# Binder variants against a putative restriction endonuclease domain protein

The target is a putative restriction endonuclease domain-containing protein from the Terrabacteria group.

Target sequence: MVVQTLATVDGLLATPDDDRHHELLRGVIIVSPSPGFLHGKTQVRFGAILTNYADETGLGVVVTDSDFRLHRDPDTVLGPDVAFVRGDRMPPDAEATAYLELAPDLVVEAVSPSNALAEMHDRVLTYRVLTYLEAGVRMILVLEPKRQTVTVHTPDRLARTLLVGETLDGSDVLPGFALPLAELFA

Starting binder: DKAKKELGEAFKELMNWLQKLYKLLKEGKITFEELQNRAMSPEGKKLFKEFDKRLKEFEEAQGDAEQDFDATGVEPSDPVAVIFLTLYNLFKSQ

In silico complex, binder last:
Amino acid sequence: MVVQTLATVDGLLATPDDDRHHELLRGVIIVSPSPGFLHGKTQVRFGAILTNYADETGLGVVVTDSDFRLHRDPDTVLGPDVAFVRGDRMPPDAEATAYLELAPDLVVEAVSPSNALAEMHDRVLTYRVLTYLEAGVRMILVLEPKRQTVTVHTPDRLARTLLVGETLDGSDVLPGFALPLAELFA
Amino acid sequence: DKAKKELGEAFKELMNWLQKLYKLLKEGKITFEELQNRAMSPEGKKLFKEFDKRLKEFEEAQGDAEQDFDATGVEPSDPVAVIFLTLYNLFKSQ
């Protein structure tokens, strides 16, 4: 008997639609509540800034709340708050699919962990970040709007947390991109 | 101090229970939908309700000190941590 132990993308797509976002992290379904006001404000602001960059440079496509299949068997399907994909990596049929089978070049996650469960939220966030990196995402930005910080994760480097007063540098992932954090958290 | 201990005990009981469900899931003896159904059963809701009650009591006792919750030596695996947060969010949305 073939034993199916973990959830799959087919099972995820068959889940009845509700008002909550459903993801898969190595075969485990994640259901997230609707985000709060500050999360939404920060996500839209970052998305707008990054979209202007993408339009001006022509280097790629920016999406929000779009699902990416990052790993098979067990399945990982995550929908980061914002993602950037280089234009030459976009599949020609992107508009016809429920998810993309690629790792974005850059991912942004806005988080507002509760104080009482901060350790548990940190464990899950770390698991997500490592999963993105293993899938080939080149830069993960974790935004904490309450603290007005941006933590930058890249392969083979220790995470760096930027504070208000500092500038986020896109490095080779977003050539020429520089975002003063004061502008993001204004 | 008493609120922190009671929260730790409620957390440990809930995590041990979820770990058992995750083991069944990983061994293919239940589906994720069955895991969710058991979590939202009267037994599962009782455990989440007790945890939620103790968490609220802990938060009230610490005031503005904002001390992080200590699991008292319970370190759930990363998948179980994901399951816990997912199910707790579902429980809270009821």

Every structure and outcome here reflects a computed view of the interface, and none comes from a laboratory measurement.

## Asp78Trp/Thr86Leu

What happens when two polar residues in the binder's fourth helix turn hydrophobic?

With Asp78Trp/Thr86Leu, computed binding goes down, and the starting design remains the incumbent, the best so far. In that design, binder Asp78 forms a salt bridge with target Arg123, while Thr86 hydrogen-bonds to the target backbone at Ile29 and Val31. Neither replacement can reproduce those bonds, so either could be responsible. The candidate cannot be placed reliably on the target.

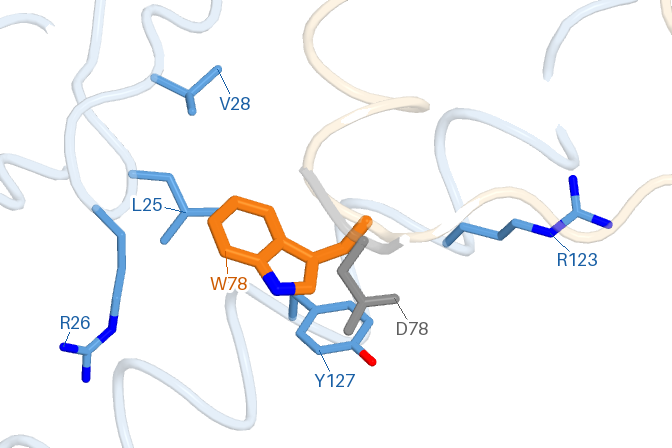
Asp78Trp near target Arg123 and Tyr127, with the old side chain in gray, the new one in orange and target residues in blue. Dashes in these pictures mark polar contacts in a single prediction; only those that persist from model to model count as bonds in the text.

## Leu85Val

How does a shorter hydrophobic side chain fare at binder position 85?

Leu85Val scores below the incumbent. Leucine rests against Met120, His121 and Val124 on a target helix. Valine probably reaches that surface less well, and its branching near the backbone is less suited to a helix, although no dependable bound structure is available to check this.

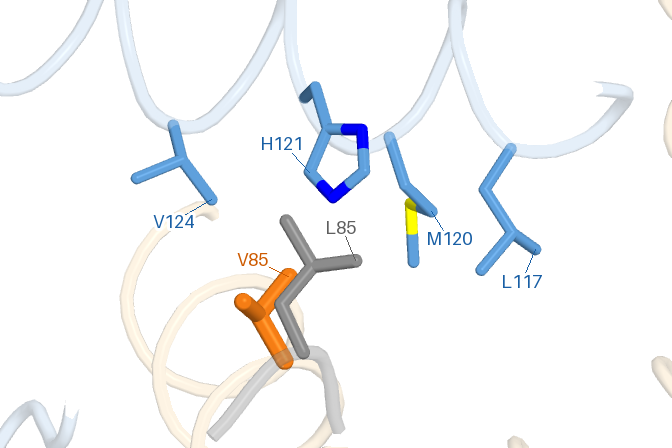
Leu85Val beside target Leu117, Met120, His121 and Val124.

## Ala81Val

What does a little more bulk do at binder position 81, one helical turn away?

Ala81Val is predicted to strengthen binding and is carried forward. Alanine only grazes target Met120 and Val124, whereas valine settles against Met120. The added hydrophobic contact plausibly outweighs the loss of a salt bridge between binder Glu75 and target Arg123.

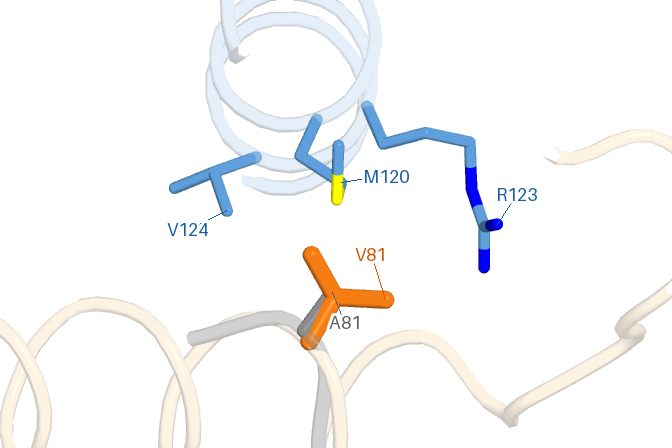
Ala81Val with target Met120, Arg123 and Val124.

## Leu25His/Phe84Arg

What follows if histidine and arginine replace two hydrophobic binder residues?

The modelled interaction gets much weaker with Leu25His/Phe84Arg. In the incumbent, Leu25 touches target Leu6, and Phe84 lies against target Leu117 and Met120. The candidate has no trustworthy bound arrangement. Burying polar or charged groups on these greasy surfaces is likely costly, but the two effects cannot be separated.

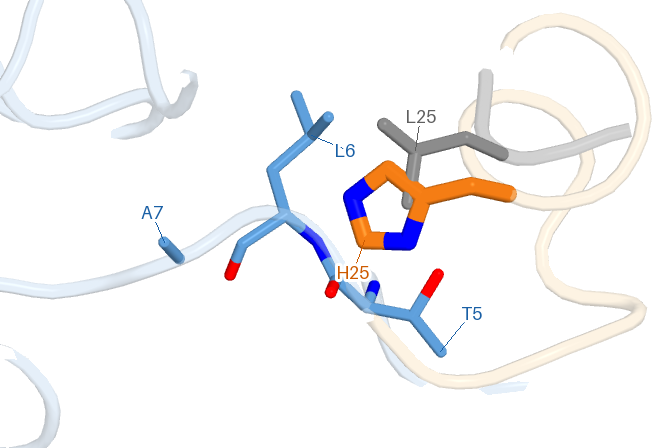
Leu25His near target Thr5, Leu6 and Ala7, with the variant laid onto the earlier design's pose.

## Pro79Glu/Thr86Ser

How does the binder's fourth helix respond to glutamate at 79 and serine at 86?

Computed binding goes up, making Pro79Glu/Thr86Ser the incumbent. Glu79 leans on target Tyr127, which proline hardly reaches. Ser86 gives up threonine's packing against target Val31 but keeps the hydroxyl and its hydrogen bonds to the Ile29 and Val31 backbone.

Elsewhere, binder Val82 trades target Val28 for target Leu25, and binder Phe51 leaves target Leu117. Closer contact with Tyr127 while the hydrogen bonds survive may explain the gain, though neither change is tested alone.

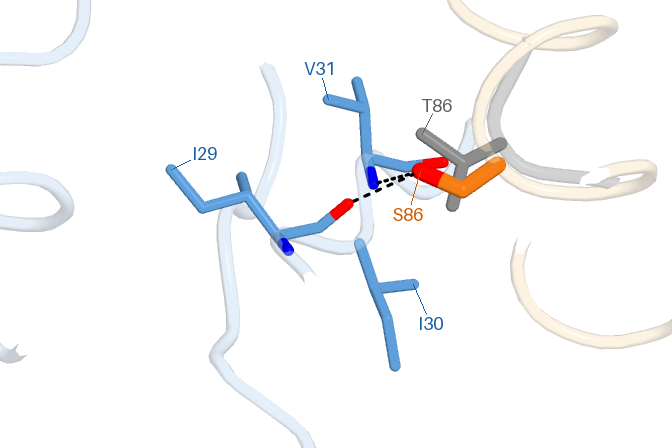
Thr86Ser beside target Ile29, Ile30 and Val31.

## Val81Phe/Ser86Gln

What is the effect of enlarging both binder positions 81 and 86?

Val81Phe/Ser86Gln scores far below the incumbent and yields no reliable complex. Phenylalanine may be too large for the space valine fills beside target Met120. Glutamine can form hydrogen bonds, but its length probably carries the polar group past the point where serine meets the target backbone.

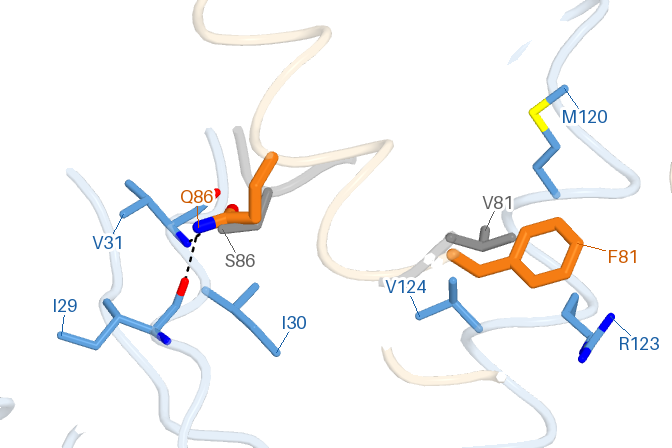
Ser86Gln and Val81Phe with target Ile29, Val31, Met120 and Val124.

## Val81Lys/Leu85Tyr

How do lysine at binder position 81 and tyrosine at 85 compare with the residues they replace?

Val81Lys/Leu85Tyr is predicted to weaken binding greatly. The incumbent's Val81 and Leu85 both touch target Met120, with Leu85 also reaching His121 and Val124. The new contacts are uncertain, but a charge and a bulky ring each seem a poor match for this mostly hydrophobic patch.

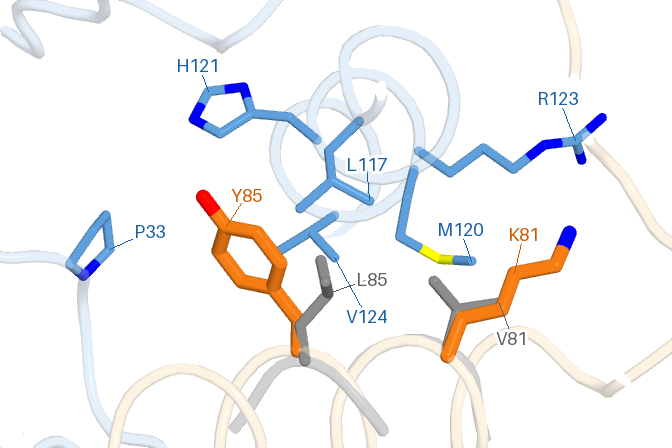
Leu85Tyr and Val81Lys among target Leu117, Met120, His121 and Val124.

## Asp70Ser

What comes of changing a binder loop aspartate that has no steady contact with the target?

With Asp70Ser the modelled interaction gets stronger, and the change is kept. Serine only brushes target Glu119, so direct contact explains little. Removing a negative charge near that glutamate may ease repulsion and let the loop settle.

Consistent with this, binder Asp64 gains a backbone hydrogen bond to target Asn115, and binder Glu66 meets target Ala118. Binder Val81 also reaches target Arg123, while Phe84 loses touch with target Met120.

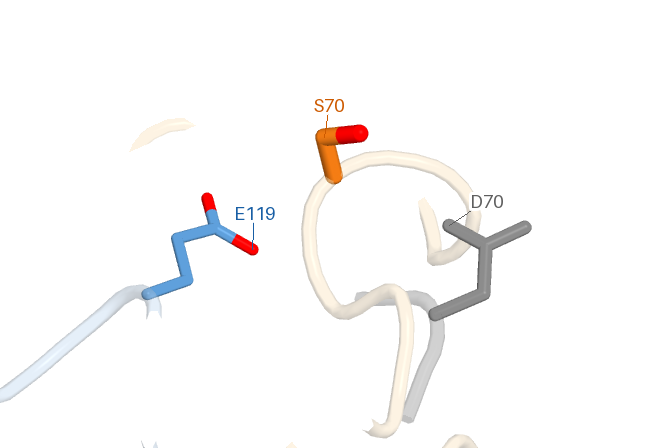
Asp70Ser near target Glu119, with the old binder laid onto the new pose.

## Ala65Leu/Ser86Val

What happens with leucine at binder loop position 65 and valine at 86?

Computed binding goes down sharply for Ala65Leu/Ser86Val. Position 65 skims target Asn115 and Ala116 with either residue. Val86 still touches target Ile30 but has no hydroxyl for the backbone of Ile29 and Val31, making it a likely contributor. The binder loop also loses backbone hydrogen bonds to target Asn115 and Ala116, so the cost may be shared.

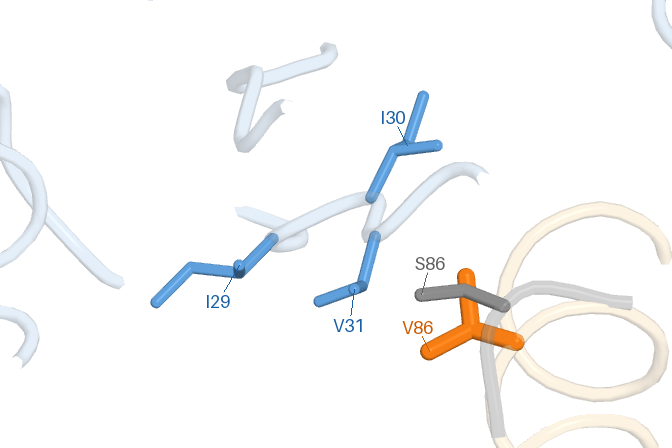
Ser86Val alongside target Ile29, Ile30 and Val31.

## Ser93Tyr

What does an aromatic ring do near the binder's C-terminus?

Ser93Tyr leaves computed binding about level, and the incumbent stays. Serine rests against target Arg20, while the larger tyrosine makes only glancing contact. This suggests a peripheral position that contributes little.

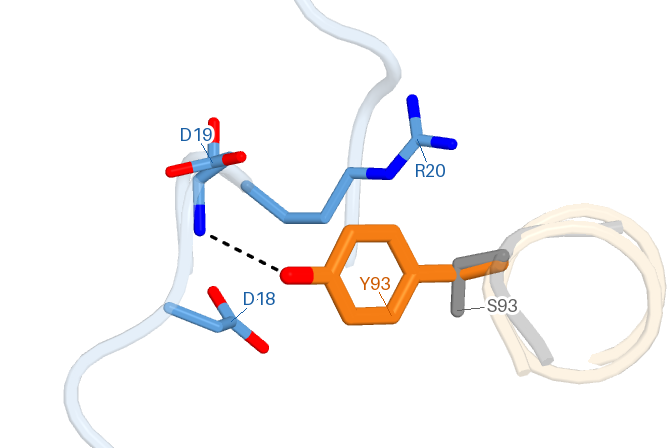
Ser93Tyr near target Asp18, Asp19 and Arg20.

## Glu66Asp/Gln67Lys

How does the binder loop fare with a shorter acid at 66 and a positive charge at 67?

Glu66Asp/Gln67Lys scores below the incumbent. Glu66 touches target Ala118 and hydrogen-bonds to the backbone of Glu119, whereas aspartate holds no lasting contact, perhaps for lack of reach. Lys67 loses the backbone-to-backbone bond that Gln67 makes with target Ala116. Binder Asp64 and Phe69 lose contacts too, hinting that the pair of changes loosens the loop more widely.

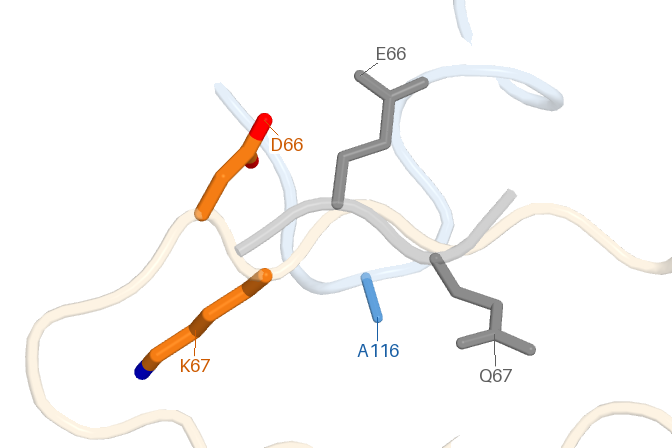
Gln67Lys and Glu66Asp near target Ala116, with the old binder laid onto the new pose.

## Phe32Ile/Ser86Phe

What if the binder gives up a ring at position 32 and acquires one at 86?

The modelled interaction gets far weaker with Phe32Ile/Ser86Phe. Phe32 spans target Leu6, Ala7, Val28 and Ile29. Isoleucine loses that packing and retains only the backbone bond to target Thr5. Phe86 lies against target Ile29 and Val31 but cannot supply serine's hydrogen bonds. Both losses plausibly matter.

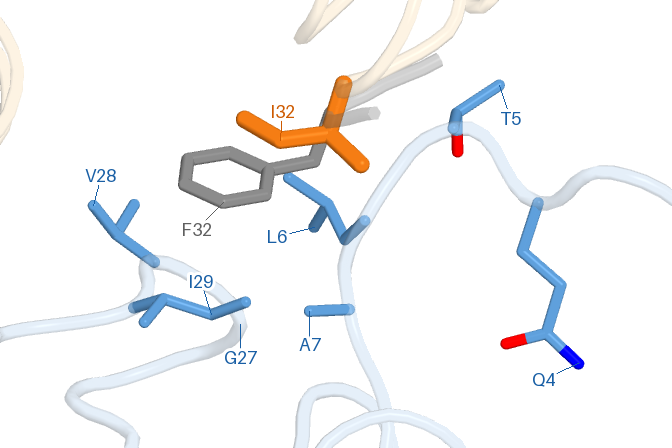
Phe32Ile with target Thr5, Leu6, Ala7, Val28 and Ile29.

## Phe32Arg/Ser93Glu

What do charged residues bring to binder positions 32 and 93?

Phe32Arg/Ser93Glu is predicted to weaken binding. Glu93 gains a salt bridge with target Arg20, but Arg32 keeps only target Ile29 among phenylalanine's partners and loses the backbone bond to Thr5. A salt bridge at the rim apparently cannot repay the loss of the ring's broad contact.

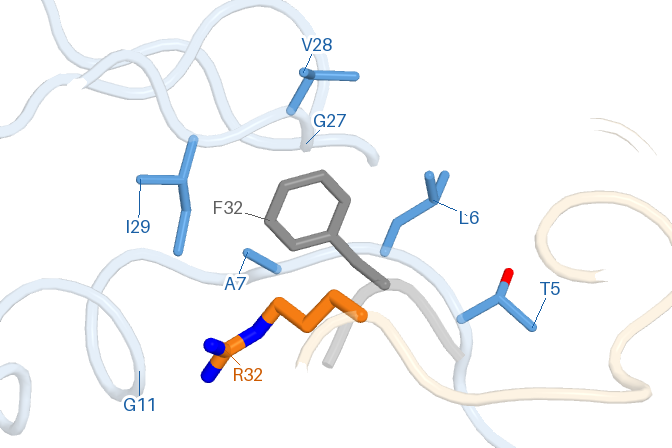
Phe32Arg among target Thr5, Leu6, Ala7, Val28 and Ile29.

## Leu25Val/Gln67Phe

How does valine at binder position 25 combine with phenylalanine at 67?

Leu25Val/Gln67Phe scores above the incumbent and replaces it. Val25 lets go of target Leu6 but stays against Thr5 and adds a backbone hydrogen bond to it. Phe67 preserves the backbone bond with target Ala116.

Binder Ser70 gains a backbone hydrogen bond to target Glu119, and Glu79 meets target Val28, while contacts with target Leu25 and Arg20 disappear. The benefit may come from a better backbone fit, and it cannot be assigned to either change alone.

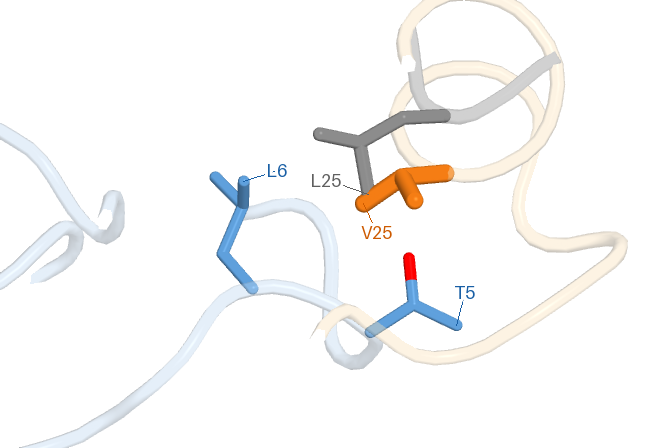
Leu25Val beside target Thr5 and Leu6.

## Leu85Asn/Ser86Val

What results when binder position 85 turns polar and its neighbor turns hydrophobic?

With Leu85Asn/Ser86Val, computed binding goes down steeply. Asn85 keeps target Val124 but loses Met120 and His121. Val86 touches target Ile30 without hydrogen-bonding to the strand. Each position seems to lose the chemistry that its part of the target calls for.

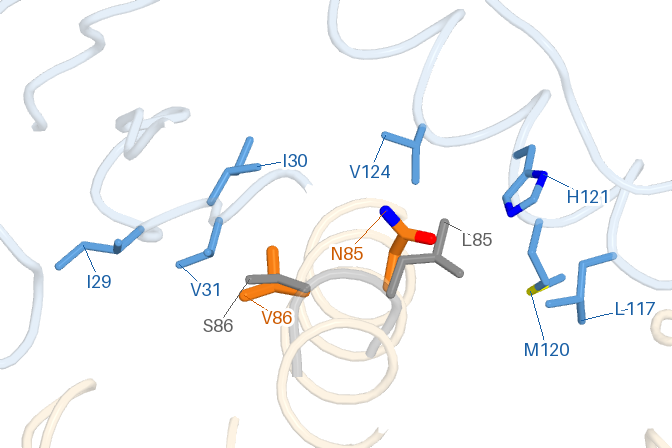
Ser86Val and Leu85Asn with target Ile29, Ile30, Val31, Met120, His121 and Val124.

## Leu25Val/Gln67Phe/Asp70Ser/Pro79Glu/Ala81Val/Thr86Ser

The best design overall carries these six changes. It scores far above the start, and its interface is predicted with confidence.

Final binder: DKAKKELGEAFKELMNWLQKLYKLVKEGKITFEELQNRAMSPEGKKLFKEFDKRLKEFEEAQGDAEFDFSATGVEPSDEVVVIFLSLYNLFKSQ

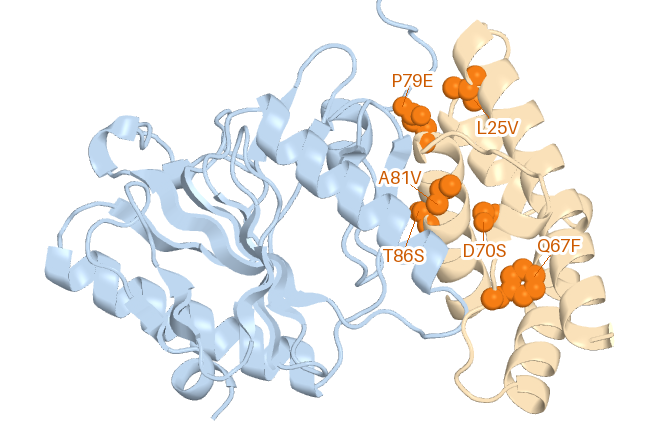
The whole final complex, with the target in pale blue, the binder in pale orange and side chains that differ from the start as orange spheres.

## What the predictions favor

The predictions favor a binder whose fourth helix bridges a target strand and a target helix. Binder position 86 suits a small hydroxyl side chain, serine or threonine, that bonds to the target backbone at Ile29 and Val31. Every candidate lacking it scores lower, although each also carries a second change. Facing target Met120, valine at binder position 81 and leucine at 85 are preferred, and single changes support both. Binder Asp78 and Glu79 extend this face to target Arg123 and Tyr127.

On one flank, the predictions favor binder Phe32 against target Ala7, Val28 and Ile29, with Val25 beside target Thr5. On the other, they favor a loop that keeps Glu66 and forms backbone hydrogen bonds along target Asn115 to Glu119, with neutral serine at binder position 70.

Changes to avoid include shortening binder Leu85 and, judging from paired changes, removing the hydroxyl at 86 or the ring at 32, placing charge at 81 or 84, and putting an aromatic ring at 81 or 85.